Our target was CyaY, an iron-sulfur cluster assembly protein from Burkholderiales: MTDLEFLNLAELLLRHVEASCDRFNDETDADIDAQRAGGMVTLSFANGSQIVLNQQKPLHEMWLAAKSGGYHFKWQEGAWTDTKGQGEMLQILSREASAQSGLSLAF

Our starting binder was this nanobody, numbered sequentially along its chain: QVQLQESGGGLVQPGGSLRLSCAASGDISSIKGLGWYRQSPGKQRELVATIFRIDGTGHVYSVKGRFTISRENAKNAWYLQMNSLKPEDTGVYYCHARVGYLDSSWGQGTQVTVSS

This is the structural model for those sequences.
Amino acid sequence: MTDLEFLNLAELLLRHVEASCDRFNDETDADIDAQRAGGMVTLSFANGSQIVLNQQKPLHEMWLAAKSGGYHFKWQEGAWTDTKGQGEMLQILSREASAQSGLSLAF
Amino acid sequence: QVQLQESGGGLVQPGGSLRLSCAASGDISSIKGLGWYRQSPGKQRELVATIFRIDGTGHVYSVKGRFTISRENAKNAWYLQMNSLKPEDTGVYYCHARVGYLDSSWGQGTQVTVSS
């Protein structure tokens, strides 16, 4: 995987996360503030907690920091897969965002 | 389960074009993403193009500007348009479906040979 391939795949993921938050705000009372800074997206929830997604270009990883802890993902066969075998990135993001919002959110 | 079948491979001269097709059957509603991969002789299978998360607005990415992935929802099919083909594009091309979060379905592959 080249740096350019990584950055392009990471961008698709971050755009999907932003679009999902817009959908949640339109369809529910989630009121998630999604702020984008280059390769990083910060989700801010009504209770004051956050989830941060960011690129780690030297490793070709996407990182997720939530209230429960940190997760690292690599692109493997069409998905961002947790490096410790905990699951898929959108699955984990959905779980953590649901916990921090108090709603059932599916990214 | 989802079953995938590729077609459209073959022998083509350098500079030519091919359109690969992938037909899906089975539990179509479980498909969340679509892709094309290739395996050149002596190399690992590599991503060629993908439509990320088709259960929404679907975002398209292709590794090479000469290649374009597209989808035809009415036929449960997706395509890889390959233009300006080069001998380095020779290999077995596989269609791929992301099923749920962690499952993958793969076709059997279609051979593409670019030779003068």

The site on the target combined a helical face, including Leu9, Leu12, Leu13, Arg15 and His16, with a stretch from Trp75 to Trp80 and a patch around Glu88, Leu90 and Gln91. All structures and binding changes here were computed, with nothing measured. Each trial was compared with the reference, the best design up to then. Swapped residues always belong to the binder, and their contact partners to the target.

## Trial 1: positions 57 and 98

We began with T57P/R98Y. Thr57, in CDR2, had no steady partner, while Arg98, in CDR3, rested against Ala79. Predicted affinity fell sharply, and the complex could not be placed reliably. Proline may have strained its loop, or tyrosine may have fitted poorly.

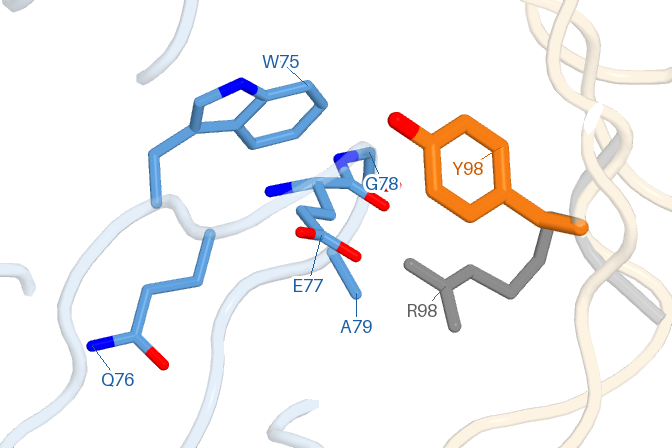
R98Y overlaid on the reference pose near Gly78 and Ala79, with the old side chain gray, the new one orange and target residues blue. Throughout, dashed lines are the polar contacts of just the one model drawn; only those that persist from model to model count as bonds in the text.

## Trial 2: positions 52 and 101

Next came F52Y/Y101R. Phe52, in CDR2, sat among Leu12, Leu13, His16, Trp75 and Leu90. Tyr101, in CDR3, lay against Glu88, Leu90 and Gln91. There was a large fall in predicted affinity, with no trustworthy pose. Both swaps added polarity near Leu90, so either could have been responsible.

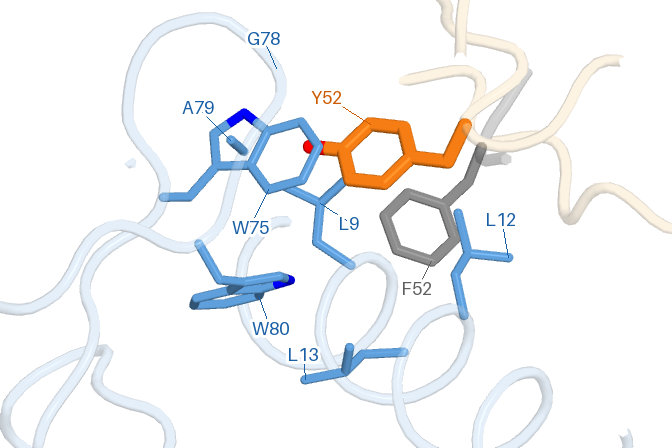
F52Y overlaid on the reference pose near Leu12, Leu13 and Trp75.

## Trial 3: positions 53 and 101

R53I/Y101F replaced the CDR2 arginine touching His16 and removed the hydroxyl from the ring beside Gln91. Predicted affinity fell. With the pose uncertain, contacts could not explain why.

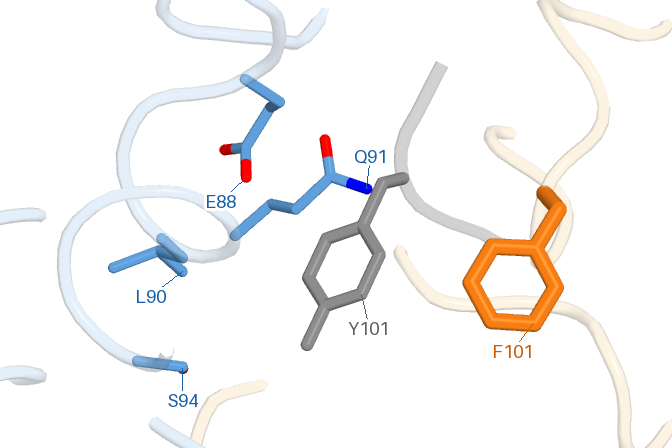
Y101F overlaid on the reference pose near Glu88, Leu90, Gln91 and Ser94.

## Trial 4: positions 101 and 104

Y101R/S104N changed that same tyrosine, along with a CDR3 serine that grazed Glu77. Predicted affinity fell steeply, and no dependable pose emerged. Arg101 was shared with trial 2, hinting that a flexible, charged chain substituted poorly for the ring.

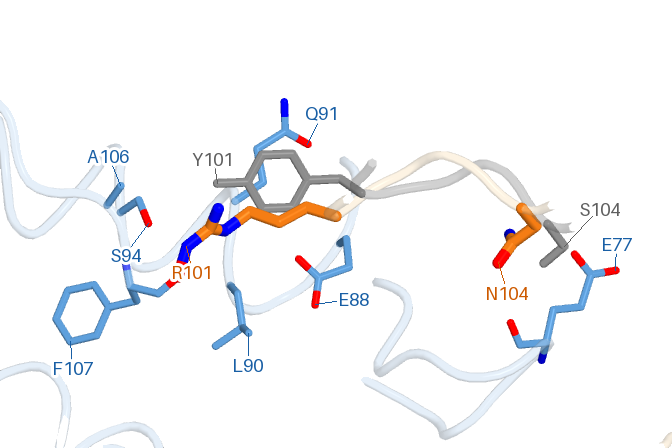
Y101R/S104N with Glu77, Glu88, Leu90 and Gln91.

## Trial 5: positions 101 and 104

Y101N/S104T revisited those residues, beside Leu90 and Glu77 respectively. The result was a fall in predicted affinity and an unresolved pose. Asparagine may have offered too little surface, though threonine's role was unknown.

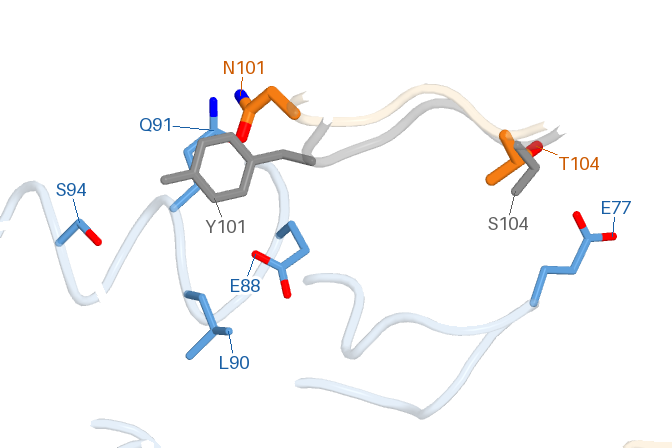
Y101N/S104T overlaid on the reference pose near Glu77, Leu90 and Gln91.

## Trial 6: positions 50, 53 and 104

In T50Y/R53N/S104E, the CDR2 threonine had brushed Leu9 and Leu12, the arginine had met His16, and the serine had skimmed Glu77. Predicted affinity fell a long way, leaving the pose in doubt. Crowding at 50 and repulsion between Glu104 and the target's Glu77 were both plausible.

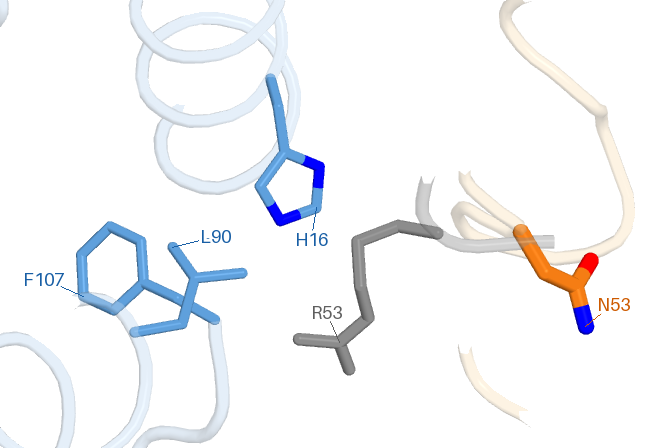
R53N with His16, Leu90 and Phe107.

## Trial 7: positions 98 and 101

R98Y/Y101S altered the CDR3 contacts with Ala79 and with Glu88, Leu90 and Gln91. Down went predicted affinity, by a wide margin. No reliable pose remained, but the Tyr98 shared with trial 1 was a suspect.

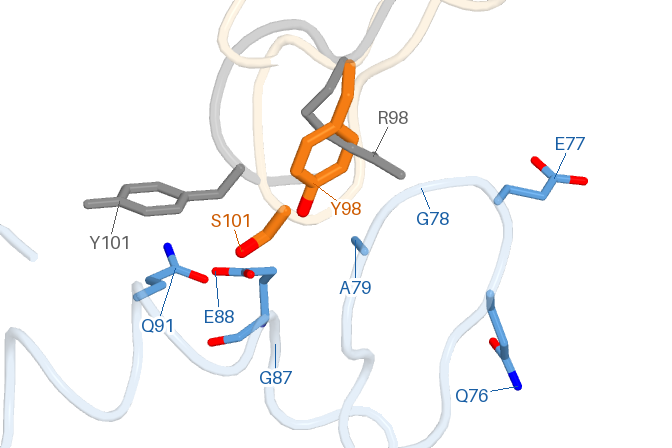
R98Y/Y101S overlaid on the reference pose near Ala79, Glu88 and Gln91.

## Trial 8: positions 52 and 101

F52Y/Y101K changed both rings that touched Leu90. Predicted affinity fell heavily, again without a settled pose. This echoed trial 2, and still could not separate the added hydroxyl from the added positive charge.

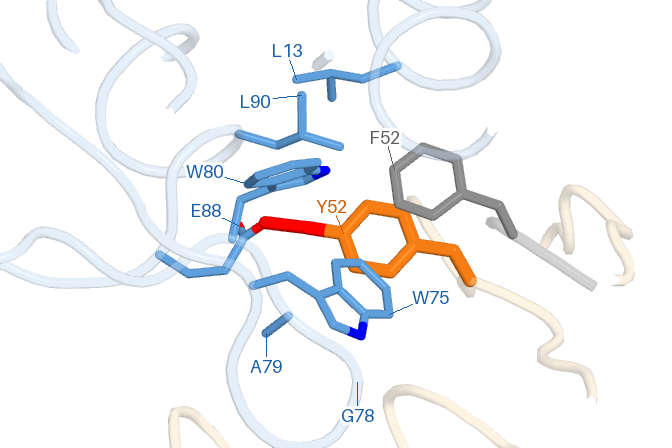
F52Y with Leu13, Trp75, Trp80 and Leu90.

## Trial 9: positions 98, 101 and 104

R98H/Y101F/S104T swapped the CDR3 residues facing Ala79, Gln91 and Glu77, respectively. A large fall in predicted affinity followed. The binder's placement was uncertain, and no single swap could be blamed.

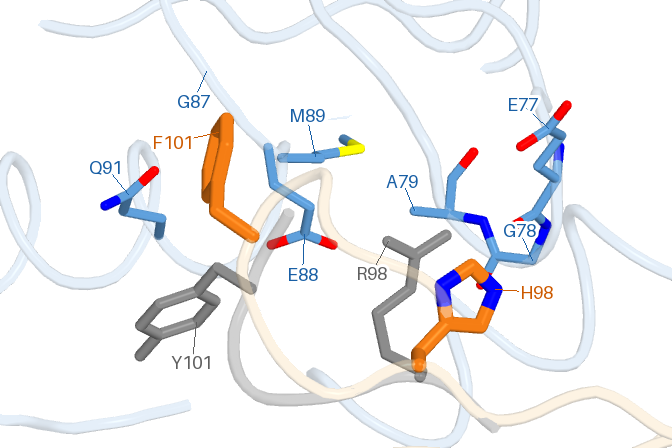
R98H/Y101F overlaid on the reference pose near Ala79, Glu88 and Gln91.

## Trial 10: positions 52 and 56

F52Y/G56V paired the ring among the target's leucines with a CDR2 glycine that had no steady contact. Predicted affinity rose sharply, and this became the reference.

Tyr52 kept Leu12, Leu13, His16 and Leu90, though not Trp75. Val56 found no stable partner, while the binder's Lys32 gained a hydrogen bond to the Phe107 backbone. Valine may have stiffened the loop, but neither swap was isolated. Since Tyr52 fitted here, the charges at 101 looked the likelier problem in trials 2 and 8.

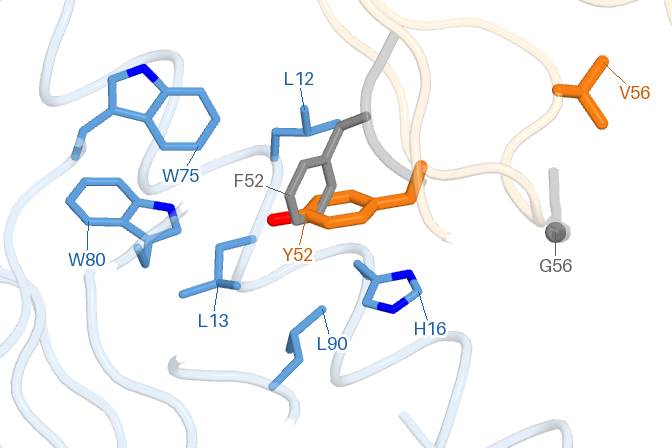
F52Y/G56V with Leu12, Leu13, His16 and Leu90.

## Trial 11: positions 53, 57 and 58

R53S/T57A/G58D changed three CDR2 residues, none steadily touching the target in the new reference. Predicted affinity rose, and all three were carried forward.

Ser53 hydrogen-bonded to His16, and the backbones of Ala57 and Asp58 bonded to Arg15. Tyr52 reached Trp75 and Trp80, although the Lys32 bond disappeared. Together, the swaps may have seated the loop more closely against the helix.

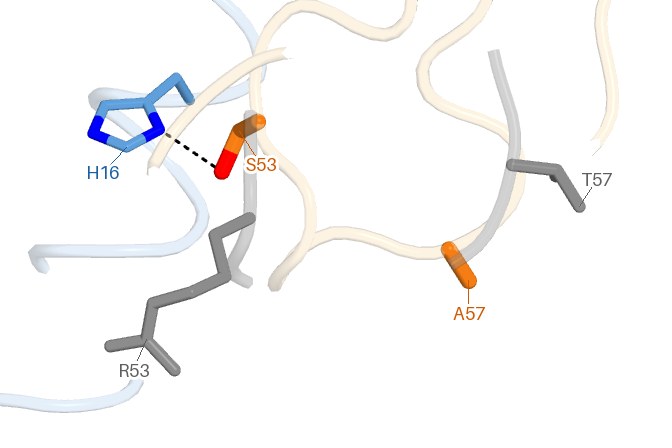
R53S/T57A with His16.

## Trial 12: positions 98 and 101

R98K/Y101F made two conservative changes. Arg98 now hydrogen-bonded to the Gly78 backbone as well as touching Ala79, and Tyr101 had added a bond to Ser94. Predicted affinity fell steeply, with no credible pose. Lysine lacks arginine's flat array of donors, and phenylalanine lacks the hydroxyl, so both bonds may have suffered.

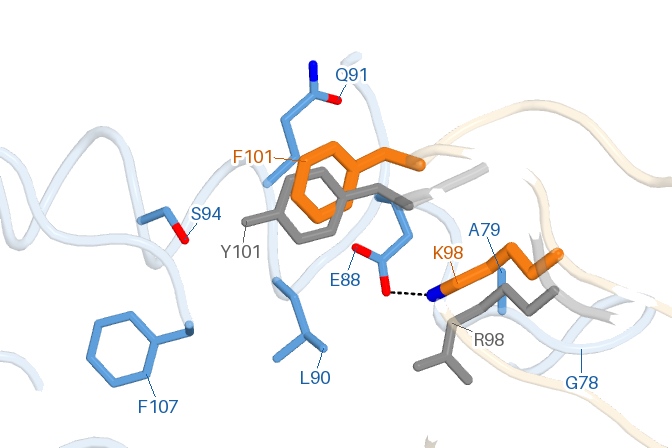
R98K/Y101F with Gly78, Ala79, Gln91 and Ser94.

## Trial 13: positions 58 and 102

D58L/L102G replaced the aspartate whose backbone held Arg15 and the CDR3 leucine lying against Gly87 and Glu88. The fall in predicted affinity was large.

Leu58 leaned on Leu12 and Arg15, but the backbone bonds from binder positions 57 and 58 vanished, as did His59's hold on the target's Leu12. Gly102 only grazed Glu88. New hydrophobic contact apparently did not repay the lost polar network.

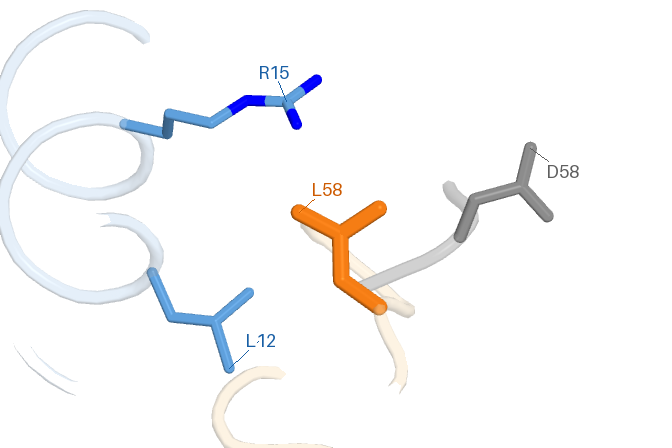
D58L near Leu12 and Arg15, with the old binder overlaid on the new pose.

## Trial 14: positions 101 and 102

Y101S/L102G trimmed the tyrosine spanning Glu88, Leu90, Gln91 and Ser94, and the leucine beside Gly87 and Glu88. Predicted affinity held about level, and the reference stayed.

Ser101 still touched Leu90 and bonded to Gln91 through its backbone. The binder's Arg45 gained a salt bridge to Glu77, perhaps offsetting contacts lost by its Tyr52 and His96. So the ring at 101 was dispensable in this setting, and Leu58 became the main suspect in trial 13.

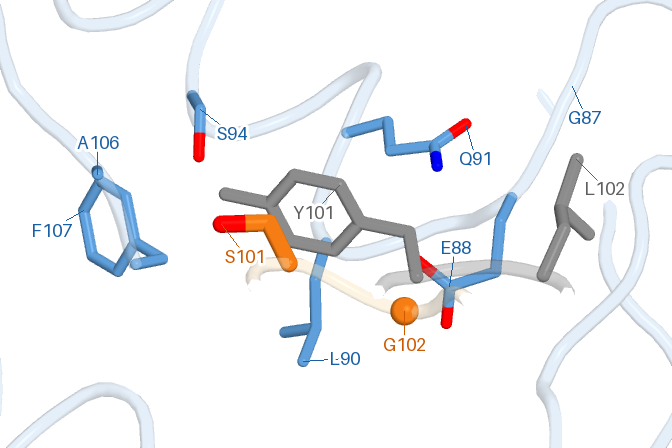
Y101S/L102G with Glu88, Leu90, Gln91 and Ser94.

## Trial 15: positions 56 and 102

In V56R/L102A, the valine had only brushed Arg15, His16 and Ala19, while the leucine lay on Gly87 and Glu88. A rise in predicted affinity made this the reference.

Arg56 merely skimmed Ala19, and Ala102 retained Glu88. Asp58 gained a salt bridge to Arg15, while Ala57 lost its bond there. The benefit may therefore have been indirect, and belonged to the pair.

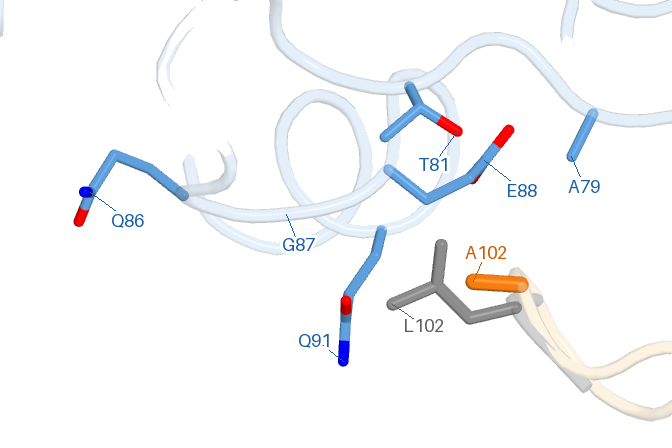
L102A with Ala79, Gly87, Glu88 and Gln91.

## Trial 16: positions 98 and 101

R98Y/Y101S returned on this new background, where Arg98 held Gly78 and Ala79, and Tyr101 spanned Glu88, Leu90, Gln91 and Ser94. Predicted affinity fell sharply.

Tyr98 reached Leu90 and hydrogen-bonded to Glu88, while Ser101 made only glancing contacts. The binder shifted, pulling its Tyr52 off Leu13 and His16 and breaking its Tyr37 bond to Gly78. The new ring may have gained local contacts at the expense of the overall fit.

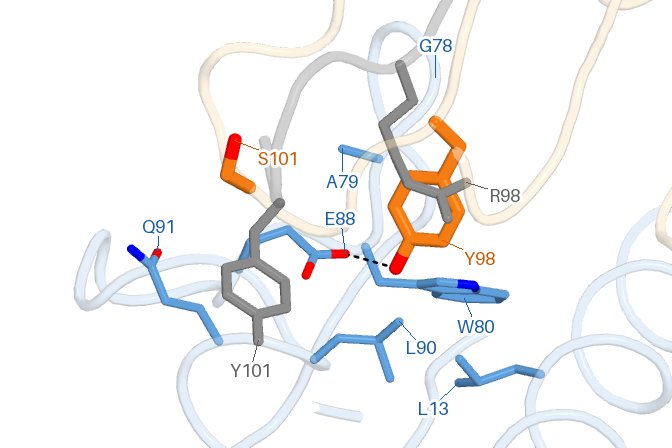
R98Y/Y101S with Leu13, Gly78, Glu88 and Leu90.

## The design and its target

The best design came from trial 15. It carried F52Y/R53S/G56R/T57A/G58D/L102A, with a confidently modelled interface and predicted affinity far above the start.

Its sequence was: QVQLQESGGGLVQPGGSLRLSCAASGDISSIKGLGWYRQSPGKQRELVATIYSIDRADHVYSVKGRFTISRENAKNAWYLQMNSLKPEDTGVYYCHARVGYADSSWGQGTQVTVSS

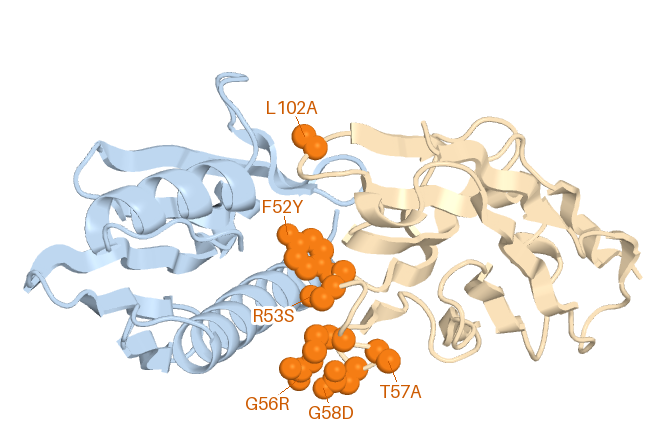
The final complex, with the target pale blue, the binder pale orange and side chains differing from the start as orange spheres.

So what did this target want? The predictions favored an aromatic ring at binder position 52, nestled among the target's leucines and tryptophans. Nearby, they favored a small polar residue at 53 for His16 and aspartate at 58 for Arg15. The framework's Leu47 and Tyr61 covered the target's Leu9, while the binder's Tyr37, His96, Arg98 and Ser104 hydrogen-bonded to the backbone of Glu77 and Gly78.

In CDR3, the predictions favored keeping Arg98 and Tyr101, with room for a small residue at 102. Every variant replacing Arg98 lost ground, and Tyr101 was replaced without loss only by serine alongside Gly102. Positive charge at 101 and leucine at 58 looked best avoided. Because swaps always came in groups, each of these preferences remained an inference.